Scientist: The target is Alba, a DNA/RNA-binding protein from Archaea. What site are we looking at?

Colleague: A helix face, with the neighbouring loop and strands. All structures here are computed, and every effect on binding is a judgement drawn from the predicted interface, not a measurement.

Scientist: The target sequence is: MSAEKAPAESMVFIGKKPVMNYVVACLTSFNSGAKKVVIKARGRAISRAVDTAELLRRSFARDIEIEKIEIGTEEITRSEEQQKSNVSTIEITLVKK

The starting nanobody is: EVQLVESGGGLVQAGGSLRLSCAASGFTIDDRYVYWYRQAPGKEREWVAAILSPDSIYYADSVKGRFTISRDNSKNTVYLQMNSLKPEDTAVYYCNVDDNAGIRDGELYWGQGTQVTVSS

Structure prediction before any mutation:
Amino acid sequence: MSAEKAPAESMVFIGKKPVMNYVVACLTSFNSGAKKVVIKARGRAISRAVDTAELLRRSFARDIEIEKIEIGTEEITRSEEQQKSNVSTIEITLVKK
Amino acid sequence: EVQLVESGGGLVQAGGSLRLSCAASGFTIDDRYVYWYRQAPGKEREWVAAILSPDSIYYADSVKGRFTISRDNSKNTVYLQMNSLKPEDTAVYYCNVDDNAGIRDGELYWGQGTQVTVSS
């Protein structure tokens, strides 16, 4: 039974905002009907992504589980400088029971 | 030209109340997340409350039941009503306006803070 429309899965990109801003974004997505929320981060934001998932799960929504964690590497290019570098990535998939 | 200004702080006895205001100018707070954070001397900044809409309001456990966040879009202002204040609530209170609910990393605005001091 697949009555779910988009977005059954929402994305939250971790940047430089405080961790709680991202936790609230996740909560809002789940409260709006999302079944999954994928937290995405690169480089220095990875620690903040883990903080977000753990704070959410431990302190705000105990019915949320971590379905999977995927790590990787992306090659990025600055458009003005044409410089290429590798950056670590993480995707943390959260599901509501 | 873009500003967030917190006000309403002060000295109050334990058990008292204060209402903080966060007034925005140069942009509108409509459809934006607004957060209150606080920072006590020597401590890290701590999240207090957040509001997106009447159906999306969140509080830290330490203030739940005592603090109420609200917004008045006609005045471009968010309020934090603080009741049953405790000495542990002593801090500089900052408001923070987020232009996006985490879908994209957008602009983030902070005010300068307003001091709240709760004496026993």

Numbering runs sequentially along each chain. What does the first trial, Ala101→His in CDR3, do?

Colleague: It is predicted to bind more tightly. The starting design has no reliable placement, whereas this one settles with His101 grazing Ala25 on the target helix. So light a contact hardly explains the gain. This becomes the current lead.

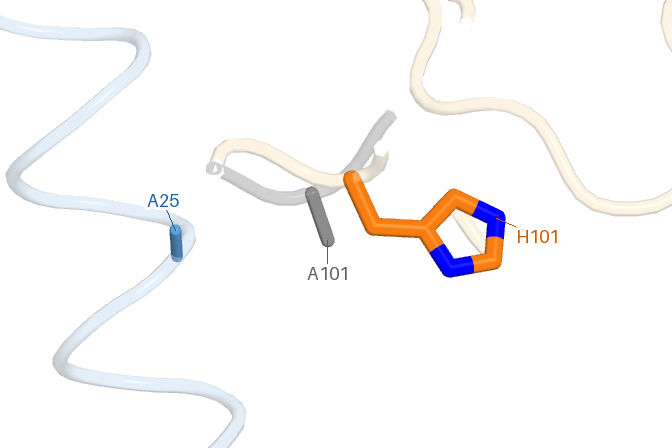
Ala101→His beside target Ala25, with old side chains gray, new ones orange and target residues blue. Dashes in these pictures mark polar contacts in a single prediction; the text goes by what most predictions agree on, which may be fewer bonds.

Scientist: And Tyr35→Ser in CDR1?

Colleague: Predicted binding is greatly reduced. Tyr35 lies against target Asn21 and Val24 and hydrogen-bonds to the Asn21 backbone. Serine keeps a hydroxyl but probably lacks the reach and bulk, and the complex becomes uncertain.

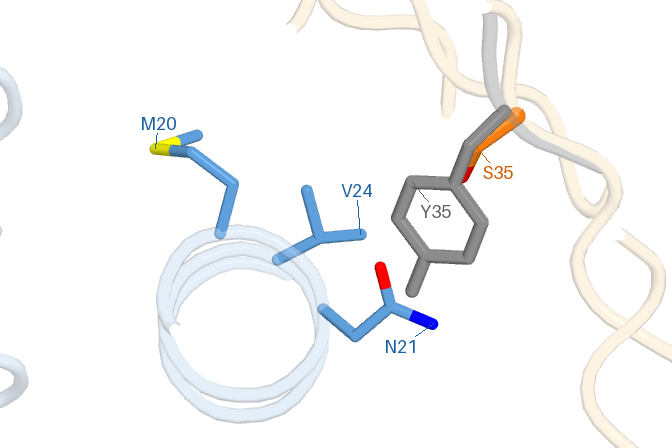
Tyr35→Ser with target Met20, Asn21 and Val24.

Scientist: What about Gly102→Glu + Leu108→Asp in CDR3?

Colleague: The pair comes out far ahead in the prediction and becomes the current lead. Gly102 skims target Val12, Lys17, Tyr22 and Ala25; Glu102 skims Met11 and Val12. Asp108, like the leucine, rests against target Lys17, which gains a hydrogen bond from the binder's Gly106 backbone. Negative charge may suit that lysine, but neither mutation can be credited alone.

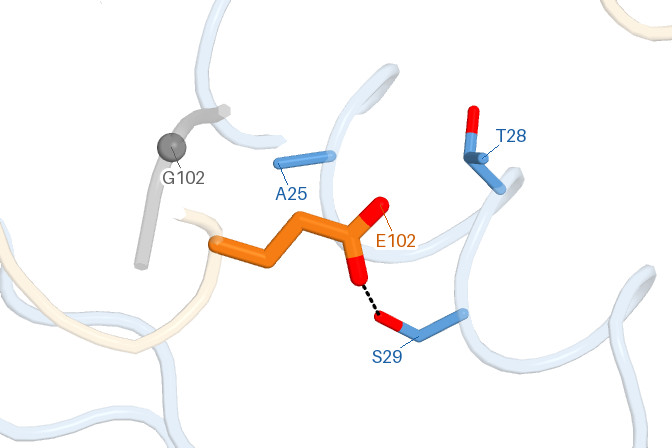
Gly102→Glu, old binder overlaid on the new pose, with target Ala25, Thr28 and Ser29.

Scientist: How does Ser56→Ile in CDR2 fare?

Colleague: Predicted binding is essentially unchanged. Isoleucine sits more snugly against target Thr28, and binder Tyr33 gains a hydrogen bond to that threonine, but binder Tyr58 loses one to target Asn31. These may cancel out. Ser56 stays.

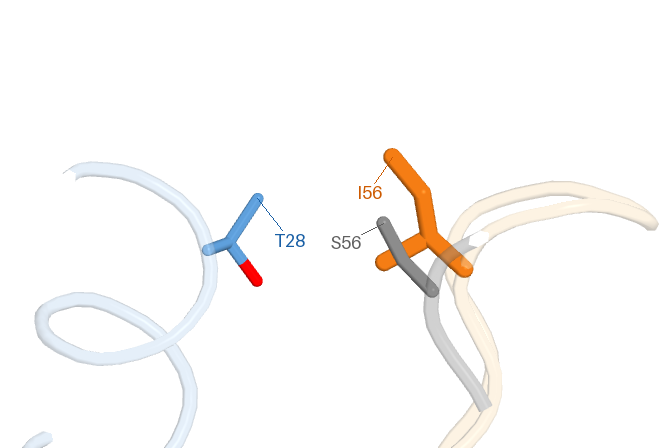
Ser56→Ile beside target Thr28.

Scientist: Ile103→Ser in CDR3?

Colleague: That is predicted to be very damaging. Isoleucine only brushes target Phe13, and serine brushes Met11 and Phe13, so the contacts don't explain it. Perhaps isoleucine helps shape the loop.

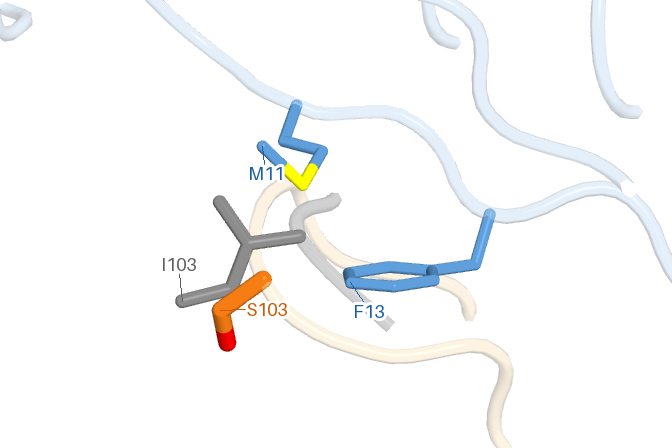
Ile103→Ser with target Met11 and Phe13.

Scientist: What happens with Asp105→Leu, in the same loop?

Colleague: It is predicted to bind much more weakly. Asp105 nestles against target Phe13, Lys17 and Tyr22, forming a salt bridge with the lysine and a hydrogen bond with the tyrosine. Leucine can make neither bond and keeps no lasting contact.

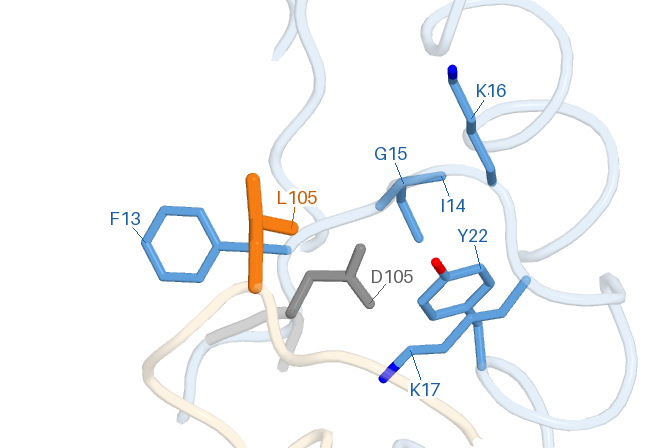
Asp105→Leu with target Phe13, Lys17 and Tyr22.

Scientist: And Tyr58→Leu in CDR2?

Colleague: Predicted binding is reduced. Tyr58 covers target Val24 and Leu27 while hydrogen-bonding to Thr28 and Asn31. Leucine loses those bonds and only grazes target Met20, Val24 and Leu27. Binder Leu52 also replaces Ala50 against target Val24. This stretch of helix seems to favor a ring with a polar tip.

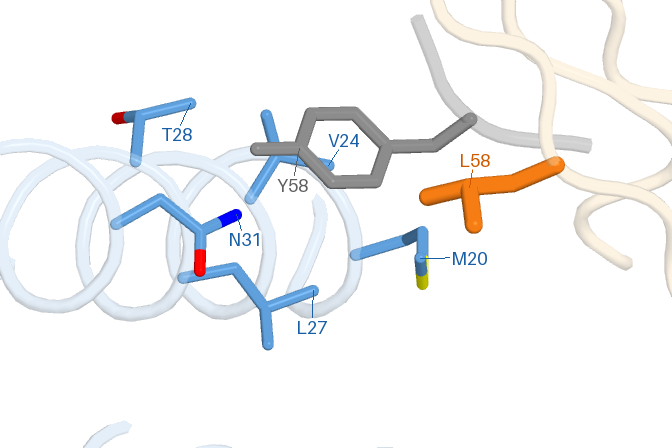
Tyr58→Leu with target Val24, Leu27, Thr28 and Asn31.

Scientist: What of Asn100→Gly + Arg104→Tyr in CDR3?

Colleague: Together they fall far behind in the prediction. Asn100 has no persistent contact, while Gly100 brushes target Lys17. Arg104's light touch on target Phe13 disappears with tyrosine, and binder Asp98 loses its hydrogen bond to target Asn21. The loop may have shifted, but this trial cannot separate the mutations.

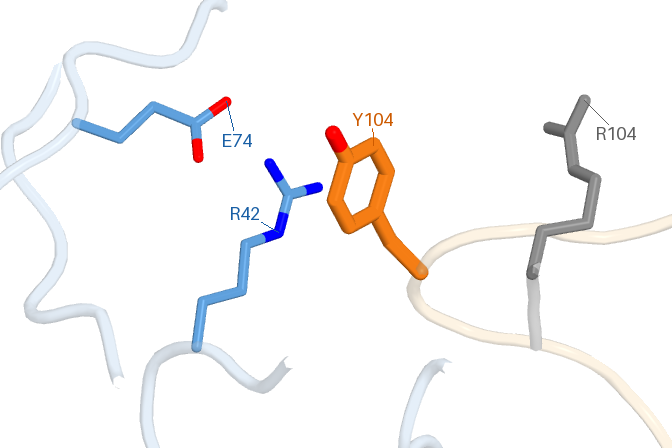
Arg104→Tyr, old binder overlaid on the new pose, with target Arg42 and Glu74.

Scientist: How about Asp105→Ser?

Colleague: It too is predicted to bind much more weakly. Serine merely grazes target Lys17, without the salt bridge or the bond to target Tyr22, although binder Tyr33 gains a hydrogen bond to target Thr28. Taken with the leucine result, this suggests the carboxylate matters in this lead.

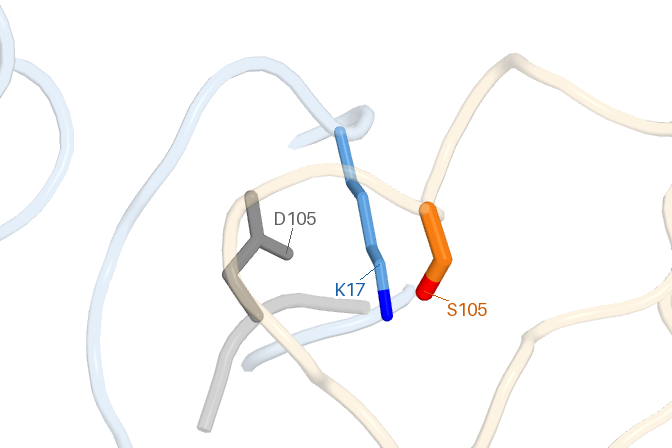
Asp105→Ser, old binder overlaid on the new pose, with target Lys17.

Scientist: Tyr33→Trp + Asp108→Gln, in CDR1 and CDR3?

Colleague: The pair is predicted to be tolerated, with no real gain, so the current lead stands. Tryptophan keeps tyrosine's contacts with target Ala25 and Thr28 but not Val24, and glutamine stays against target Lys17. Binder Leu52 gains packing with target Val24 and Thr28, as does binder Tyr58 with Thr28. However, the Tyr58 hydrogen bond to Thr28 goes, along with the Gly106 bond to Lys17. Gains may offset losses.

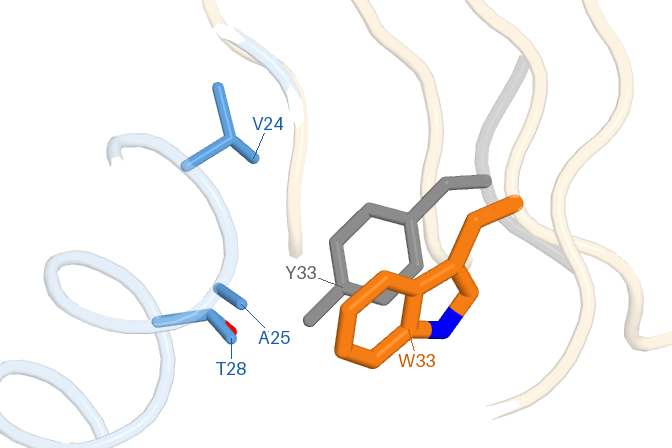
Tyr33→Trp with target Val24, Ala25 and Thr28.

Scientist: And Tyr35→Leu + Asp105→Leu?

Colleague: Predicted binding drops sharply. Leu35 meets target Met20 and Asn21 but gives up tyrosine's hydrogen bond and its Val24 contact, while Leu105 again loses the aspartate's partners. Binder Leu52 reaches target Thr28, and binder Tyr58 loses its bond there. Asp105→Leu is already very damaging in the prediction, so Leu35's share is unclear.

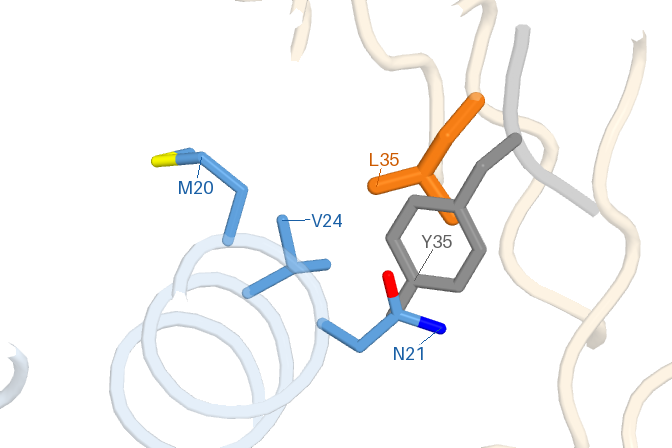
Tyr35→Leu with target Met20, Asn21 and Val24.

Scientist: What does Arg104→His do?

Colleague: It comes out behind in the prediction. Both side chains touch target Phe13 only lightly, so the contacts offer no explanation.

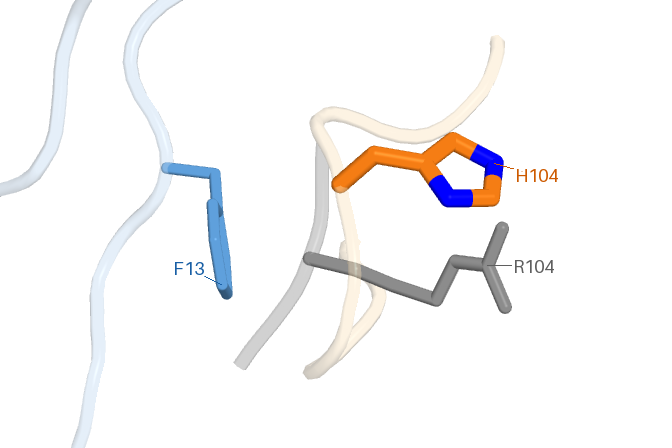
Arg104→His beside target Phe13.

Scientist: Tyr35→Asn?

Colleague: That is predicted to be very damaging, leaving no dependable model of the complex. Asparagine can hydrogen-bond but, like serine, is probably too small to replace the ring against target Asn21 and Val24.

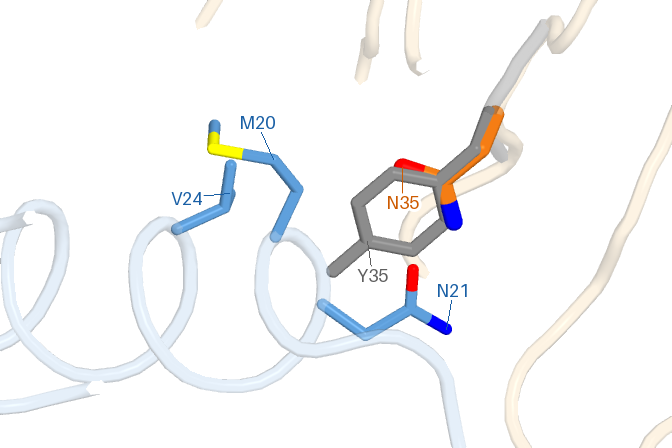
Tyr35→Asn, overlaid on the earlier pose, with target Met20, Asn21 and Val24.

Scientist: And Tyr58→Ser?

Colleague: Predicted binding is greatly reduced, and the binder's placement becomes uncertain. Serine presumably can neither cover target Val24 and Leu27 nor reach Thr28 and Asn31. Leucine's smaller setback suggests that hydrophobic bulk does part of tyrosine's job.

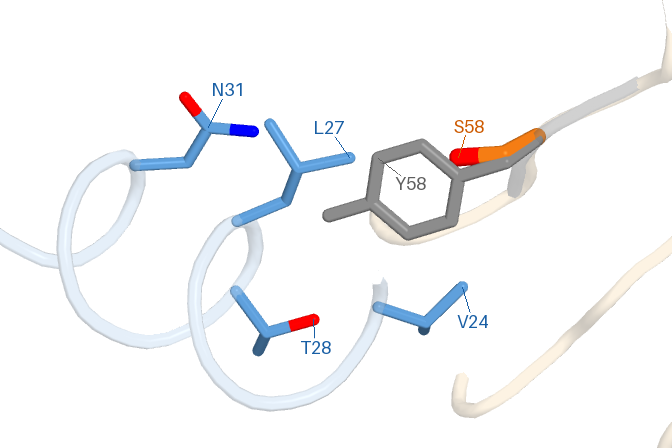
Tyr58→Ser, overlaid on the earlier pose, with target Val24, Leu27, Thr28 and Asn31.

Scientist: What about Gly106→Arg + Asp108→Ile in CDR3?

Colleague: They come out far behind in the prediction, with no trustworthy pose. In the current lead, both positions meet target Lys17, Gly106 through a backbone hydrogen bond. Adding positive charge and removing negative charge there may be unfavorable, or the loop may need glycine's flexibility. Either mutation could be responsible.

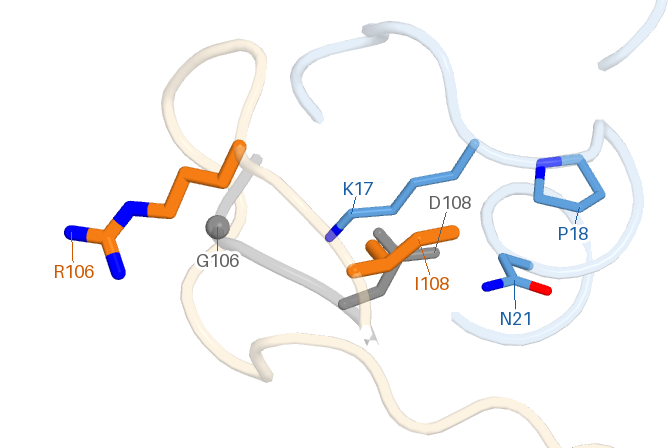
Gly106→Arg + Asp108→Ile, overlaid on the earlier pose, with target Lys17, Pro18 and Asn21.

Scientist: Asp98→Gln + Arg104→Lys, also in CDR3?

Colleague: This variant is predicted to bind much more weakly, again without a reliable placement. Asp98 forms a salt bridge with target Lys17 and a hydrogen bond with Asn21, whereas Arg104 just skims target Phe13. Losing the aspartate's charge is a plausible cause, though it is not isolated.

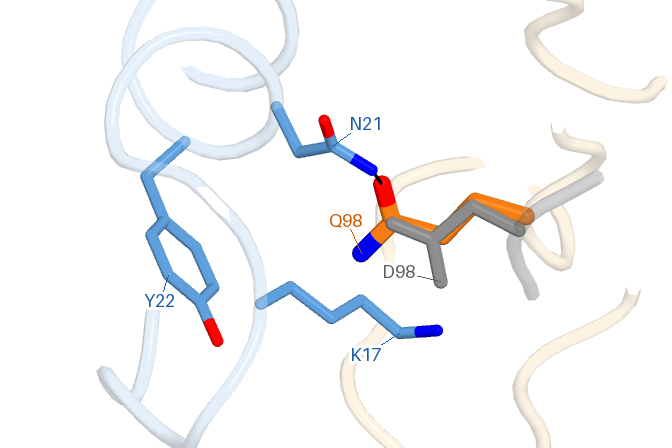
Asp98→Gln with target Lys17, Asn21 and Tyr22.

Scientist: And Arg104→Tyr by itself?

Colleague: Predicted binding is improved, and it becomes the current lead. Where arginine only brushes target Phe13, tyrosine lies against Phe13, Lys40, Ala41 and Arg42 on the strands. A large neutral ring may suit this aromatic and basic patch better than arginine or the smaller histidine. Binder His101 gains a backbone-to-backbone hydrogen bond with target Phe13, and the bond to target Lys17 passes from the backbone of Gly106 to that of Glu107. The earlier paired setback therefore points to Asn100→Gly, at least alongside Tyr104.

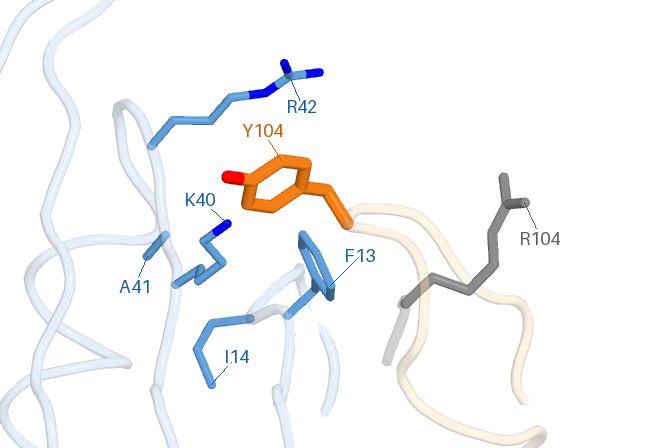
Arg104→Tyr, old binder overlaid on the new pose, with target Phe13, Lys40, Ala41 and Arg42.

Scientist: Which design is best overall?

Colleague: That one, carrying Ala101→His + Gly102→Glu + Arg104→Tyr + Leu108→Asp. It is predicted to bind much more tightly than the start, with a confidently modelled interface.

Its sequence is: EVQLVESGGGLVQAGGSLRLSCAASGFTIDDRYVYWYRQAPGKEREWVAAILSPDSIYYADSVKGRFTISRDNSKNTVYLQMNSLKPEDTAVYYCNVDDNHEIYDGEDYWGQGTQVTVSS

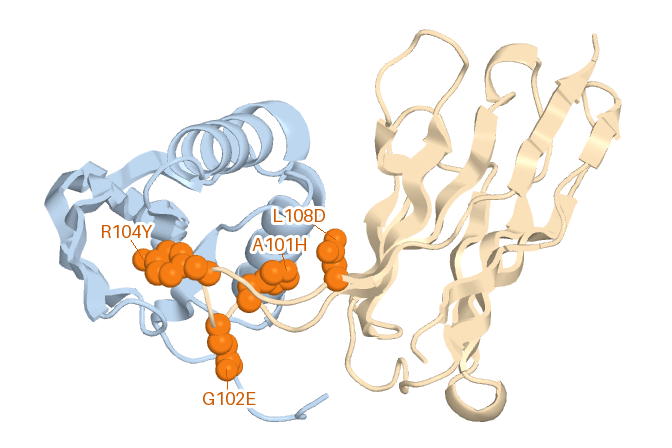
The whole final complex, target pale blue and binder pale orange, with side chains that differ from the start as orange spheres.

Scientist: So what does this target want from a binder?

Colleague: The predictions favor aromatic side chains along its helix. That means binder Tyr35 and Tyr58, which combine packing with hydrogen bonds, and Tyr33, where tryptophan is tolerated alongside Gln108. Framework Tyr37, Trp47 and Trp110 add contacts around target Pro18, Met20 and Asn21, though no trial varies them.

Near target Lys17 they favor an acidic CDR3, with Asp98 making the salt bridge, Asp108 close by and the loop backbone accepting a hydrogen bond. At the strands they favor His101 pairing with the backbone of target Phe13, and Tyr104 lying across that residue and its neighbours.

They disfavor shrinking Tyr35 or Tyr58, putting histidine at 104, and the paired mutations that strip negative charge near target Lys17 at position 98 or add arginine at 106. Binder Asn100, Ile103 and Asp105 are also best kept: none makes a firm contact in the final model, yet every variant replacing one comes out far behind in the prediction.